# Side-chain recognition between a minibinder and DABB1

The target is the stress-response A/B barrel domain of Arabidopsis thaliana DABB1: VEHVVLFKLNDDDVDSGKINSMVNGINELVNLDQVLHLYCGSIHRLITTTASDFTHVLHSRYRSKEDLNAYAIHPDHVRVVKESESIREDIMAVDW

The starting binder has 85 residues: QSMSFFDFLFKIMGVKSEKEDTQFTAMFAIEAVKVARKEGKLSEKFKKKLRKRILKLLSKFFKDGVEEYAEFIVDFLSGVNIRKR

Structure prediction before any mutation:
Amino acid sequence: VEHVVLFKLNDDDVDSGKINSMVNGINELVNLDQVLHLYCGSIHRLITTTASDFTHVLHSRYRSKEDLNAYAIHPDHVRVVKESESIREDIMAVDW
Amino acid sequence: QSMSFFDFLFKIMGVKSEKEDTQFTAMFAIEAVKVARKEGKLSEKFKKKLRKRILKLLSKFFKDGVEEYAEFIVDFLSGVNIRKR
Repeated sequence: VEHVVLFKLNDDDVDSGKINSMVNGINELVNLDQVLHLYCGSIHRLITTTASDFTHVLHSRYRSKEDLNAYAIHPDHVRVVKESESIREDIMAVDW
Repeated sequence: QSMSFFDFLFKIMGVKSEKEDTQFTAMFAIEAVKVARKEGKLSEKFKKKLRKRILKLLSKFFKDGVEEYAEFIVDFLSGVNIRKR
């Protein structure tokens, strides 16, 4: 199961340190047993051409929907989501 | 099990690194989200408008096979789940 999350982070009102903390915190989740693969990073500006474009991406893979759900409720994941809530303007998920 | 759709497609396209895989994946997902927000994923216009966007993107990176790549990508993206979080 592939899980892609697109983030639009508010650059005008957001401390760059909070963005870095979110990205680093998400990337540390690669160590969870449920995660086969996980990467979070900025989207290259060559493909983000409008003010409404997403700025960051999470790209992850799980063995099953059950493992994705276990990841979603894992305390480490819940903590990262809570700590980054204030900088997220728009979030879209794409799954297959 | 499996190789995901994009793992296979990117291998054929010559994409070799995790960062490139993620950038192309994000690029295609963004276009699907944009079309889904404007037209609705169930709209008859969804595939047509997505194909136009995907063709423009692929033409920036590839000279050959763009129409065939676009057809595979559009068919696949028509089946993915898109949700607001």

The site is a face of the target's β-sheet and an adjoining loop. Binder helix 2 lies across target L6, V57, H59 and W96, while helix 1 approaches the charged target pair E2 and R61. The binder's C-terminal strand pairs with the target backbone from I91 to D95.

All structures and effects on binding described here are computational predictions, not measurements. Each mutant is built on and compared with the baseline, the best design so far. Replacements are always in the binder, and target residues are labelled as such.

## Helix 1 and the paired strand

S4E+D7Y+K84Y has essentially no predicted effect on binding. Position 4 lets go of target E2, and Y7 gives up both the aspartate's salt bridge to target R61 and its repulsion from target E2, changes that may offset each other. Y84 rests against target M92, as the lysine does. The starting design remains the baseline.

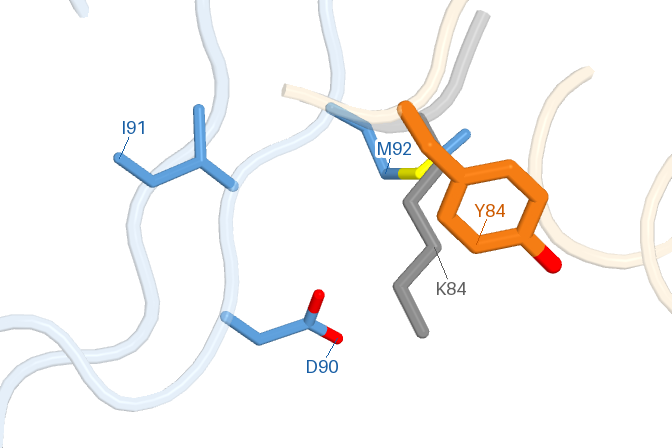
K84Y, with the old side chain in gray, the new one in orange, and target D90, I91 and M92 in blue. Dashes in these pictures mark polar contacts in a single prediction; a bond that most other predictions lack is treated as absent in the text.

F76Q+K84L is predicted to bind about as tightly as the baseline and is not kept. Q76 only grazes target W96, against which the phenylalanine lies, while L84 maintains contact with target M92. Binder F5 moves onto target W96 and may compensate for the missing ring.

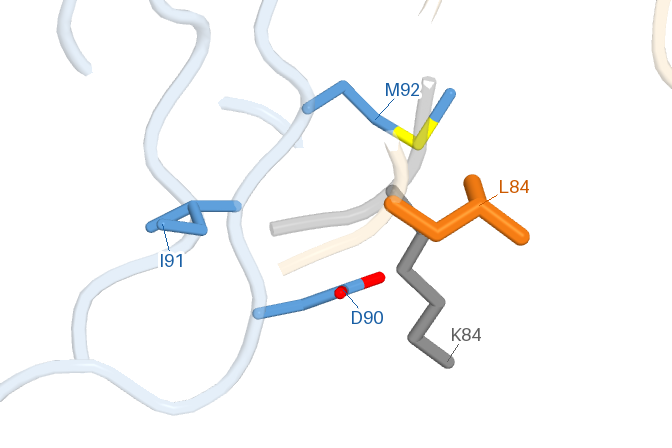
K84L beside target D90, I91 and M92.

## The sheet face and its edge

The computed result for T25R+V33M is a large loss, and the mutant is discarded. The small T25 fits against target H59 and W96. Arginine reaches target E2 to form a salt bridge, but also brings its charge near target R61, and binder T22 loses its hydrogen bond to target H59. M33 retains the valine's partners, target F54 and M92. Crowding and repulsion at position 25 are plausible causes, though neither replacement is tested alone.

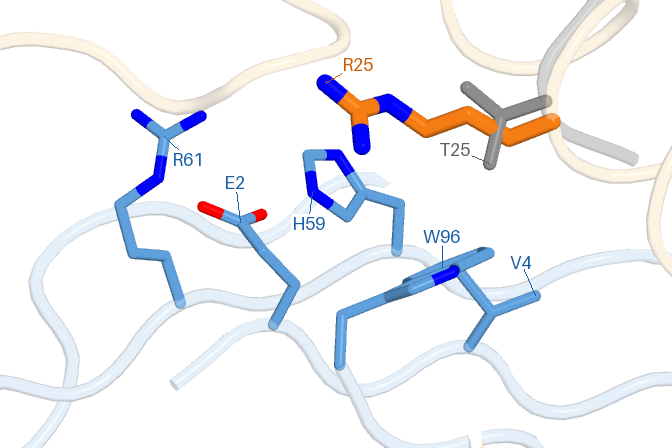
T25R among target E2, V4, H59, R61 and W96.

With I30V+V80Y+R85Y, predicted binding is greatly diminished, so the baseline stands. The shorter V30 keeps target L6 but no longer reaches target F54, and Y80 keeps target W96 but leaves target V94. Y85 preserves the arginine's contacts with target I91 and A93. The bond from T22 to target H59 disappears again, suggesting that the combination disturbs the seating of helix 2.

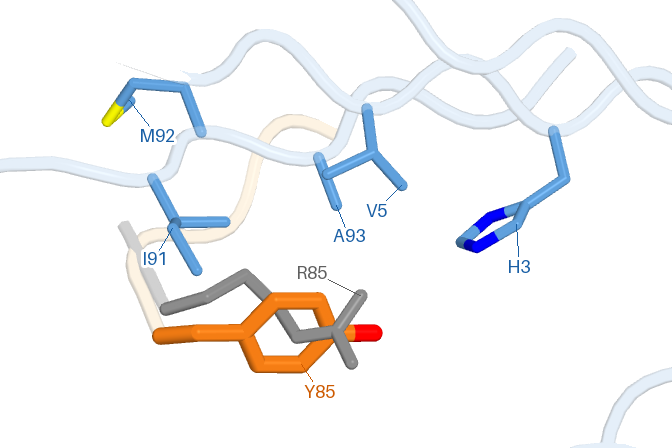
R85Y with target H3, V5, I91, M92 and A93.

D7Q+K84F can be called neutral for predicted binding and is set aside. Q7 reduces the salt bridge with target R61 to a glancing contact, and F84 stays on target M92. Lysine, tyrosine, leucine and phenylalanine all make that contact, so position 84 may simply need to offer some nonpolar surface.

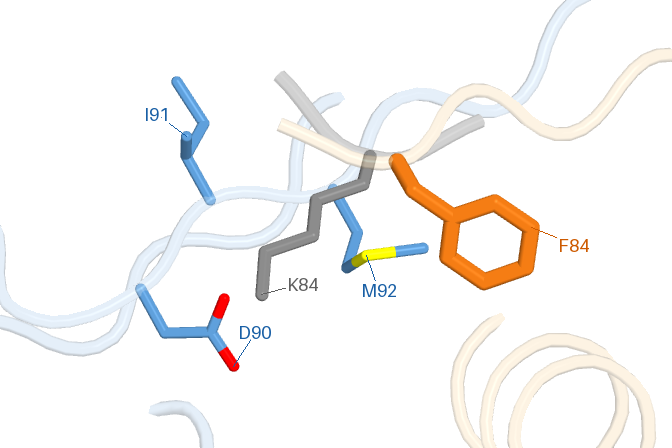
K84F beside target D90, I91 and M92.

The modelled effect of F6K+V80A+R85V is an improvement, and this mutant becomes the baseline. Position 6 leaves target W96 to lie along target R61, despite the like charges. A80 largely withdraws from target V94 and W96, while V85 retains the backbone hydrogen bond to target I91. Meanwhile F5 settles against target E2 and W96, and D21 takes over from D7 as the salt-bridge partner of target R61. This rearrangement may explain the gain, which cannot be assigned to one replacement.

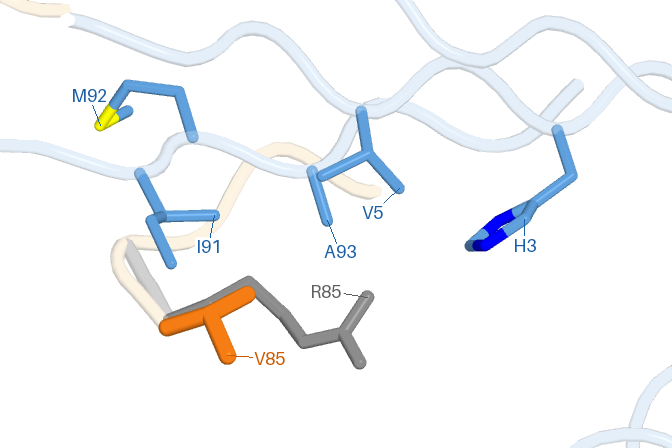
R85V with target H3, V5, I91, M92 and A93.

## Helix 2 and target H37 to I47

E18T+N81Y has a slightly favorable predicted effect and is carried forward. T18 touches target Y39 as well as target H37, the glutamate's partner, and a compact, uncharged side chain may sit comfortably by these rings. Y81 keeps the hydrogen bond to target D95, which involves only backbone atoms.

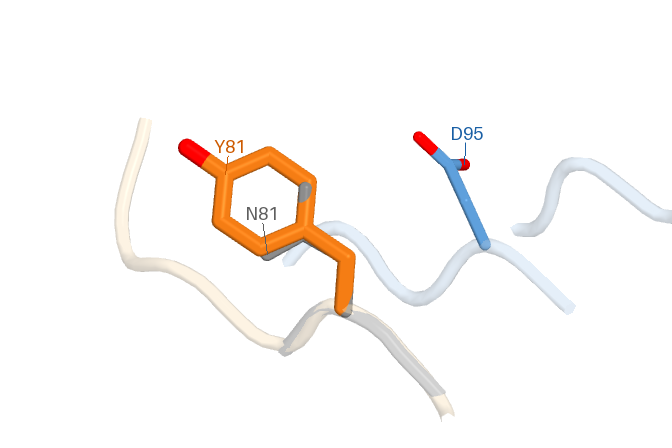
N81Y beside target D95.

F5M+Q23T+L77V is expected to bind less tightly than the baseline and is dropped. M5 and V77 both remain on target W96, but M5 loses the phenylalanine's contact with target E2. Q23 bonds to the backbone of target S42 and H44 and lies against target I43, H44 and I47, whereas T23 offers only a bond to the backbone of target L46. Thinner packing at any of the three positions could account for the loss.

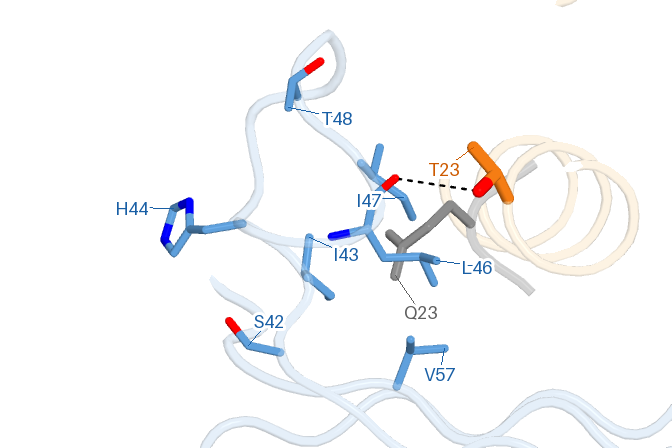
Q23T with target S42, I43, H44, L46 and I47.

The prediction for Q23K+Y81N is a slight gain, making it the baseline. K23 exchanges the glutamine's hydrogen bonds and packing for contact with target L46, probably through its methylene groups. The restored N81 still pairs with target D95. The bonds to target S42 and H44 thus appear dispensable, although the contacts do not clearly explain the gain.

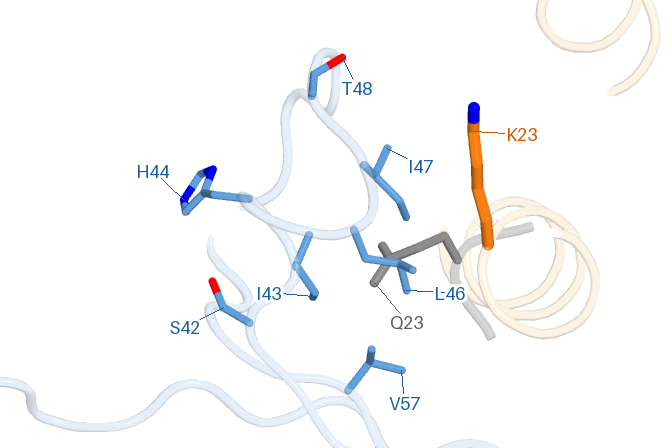
Q23K with target S42, I43, H44, L46 and I47.

In T18E+F76A, predicted binding is preserved, and the baseline is unchanged. E18 firms up a contact with target H37 that has become marginal for T18, while A76 scarcely reaches target W96. As with the earlier glutamine, losing the ring at position 76 seems tolerable.

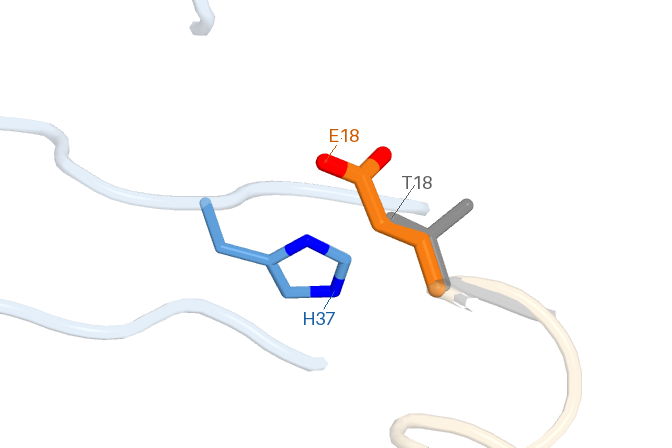
T18E beside target H37.

K23Q+A26V+F61Y is a predicted winner and takes over as the baseline. The returning Q23 now bonds to the backbone of target L46 and lies against target L46 and I47. V26 meets target L46 and V57, which alanine only skims, and Y61 brushes target T48 and T49, where phenylalanine has no lasting contact. Valine plausibly fills a hydrophobic gap, but its share cannot be separated from those of the other two.

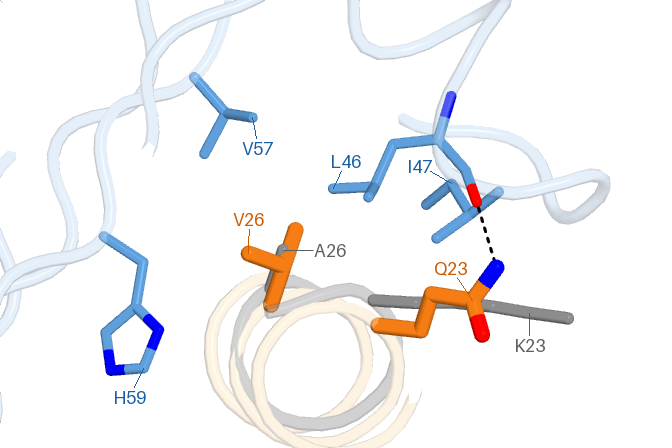
A26V and K23Q with target L46, I47, V57 and H59.

## Around target R61 and D90

The computed effect of L9Q+K60T is neutral, and neither replacement is kept. Leucine and glutamine at position 9 both make only fleeting contact with target R61, and T60 loses the lysine's faint touch on target T49. Both positions appear peripheral.

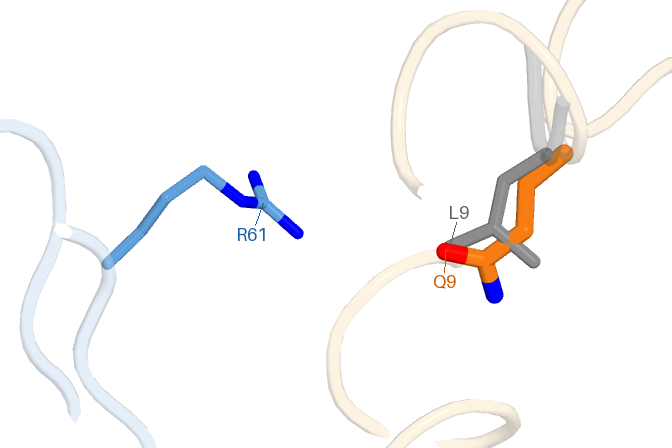
L9Q beside target R61.

T25R+F76A has a strongly unfavorable predicted effect and is rejected. R25 stays against target H59 and W96 and again bridges to target E2 at the price of approaching target R61. Nearby, F5 loses target E2, K6 loses its packing against target R61, and T22 loses target Y39. A76 again retreats from target W96. Because F76A is tolerated in an earlier mutant and both T25R mutants fare badly, the arginine is the likely cause.

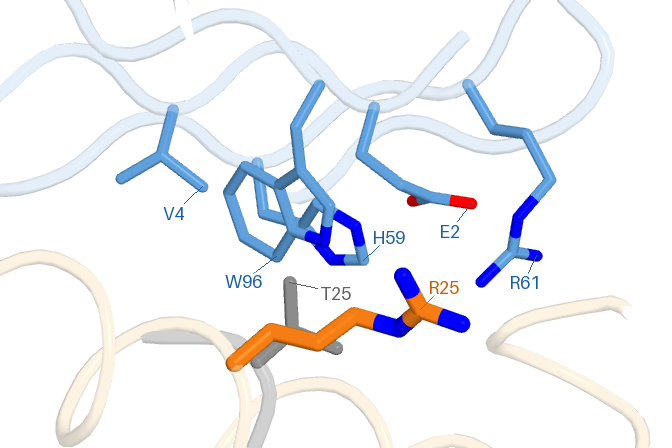
T25R among target E2, V4, H59, R61 and W96.

Q23M+R37I+Y61T is modelled to bind about as tightly as the baseline, which is retained. M23 loses the hydrogen bond to target L46 and most of the glutamine's packing. I37 gives up target F54 and the salt bridge to target D90, only just reaching target M92, and T61 leaves the target loop. V26 gains target I47, but the contacts do not readily explain why these losses cost so little.

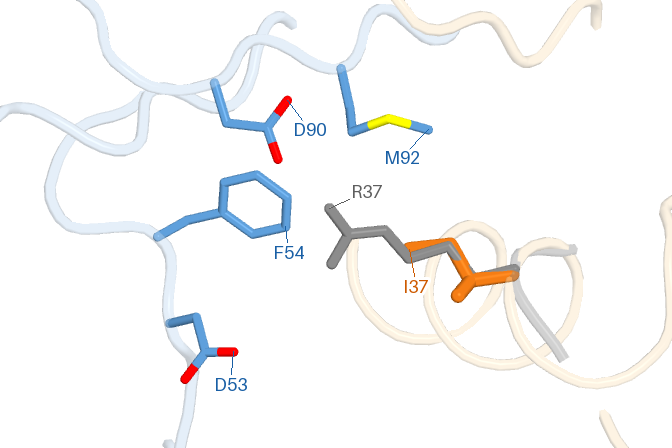
R37I with target D53, F54, D90 and M92.

## The interface as a whole

The best design is the baseline established by K23Q+A26V+F61Y. It differs from the start by F6K+E18T+A26V+F61Y+V80A+R85V, and is predicted to bind far better, with a confidently modelled interface.

Its sequence is: QSMSFKDFLFKIMGVKSTKEDTQFTVMFAIEAVKVARKEGKLSEKFKKKLRKRILKLLSKYFKDGVEEYAEFIVDFLSGANIRKV

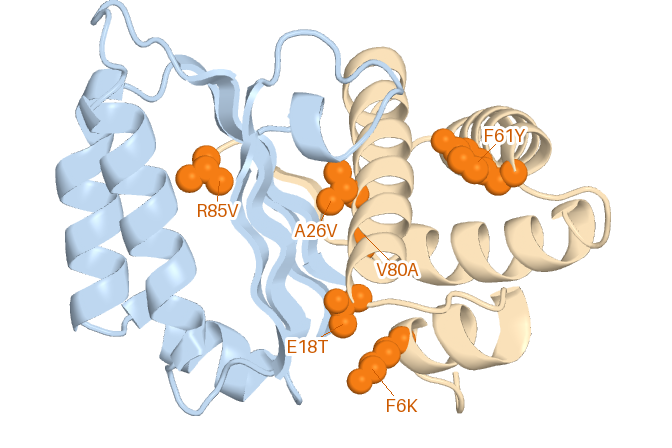
The final complex, with the target in pale blue, the binder in pale orange and the side chains that differ from the start as orange spheres.

The predictions favor a helix that presents compact side chains to the target's sheet. T22 bonds to target H37 and H59, and T25 fits against target H59 and W96. The aliphatic V26, A29, I30 and V33 cover a hydrophobic surface that includes target V4, L6, L46, F54, V57 and M92. F5 and L77 add nonpolar contact with target W96, and D21 supplies a countercharge for target R61.

At the sheet edge, the favored designs pair the backbone of positions 81, 83 and 85 with target D95, A93 and I91, and the best carries a small alanine at 80 and valine at 85. Positions 9, 37, 60, 76 and 84 appear permissive among the combinations tried.

The predictions argue against arginine at 25, even though it forms a salt bridge. They also disfavor I30V combined with tyrosines at 80 and 85, and the joint trimming of positions 5, 23 and 77. Overall, they favor a snug fit along helix 2 over the addition of an ion pair.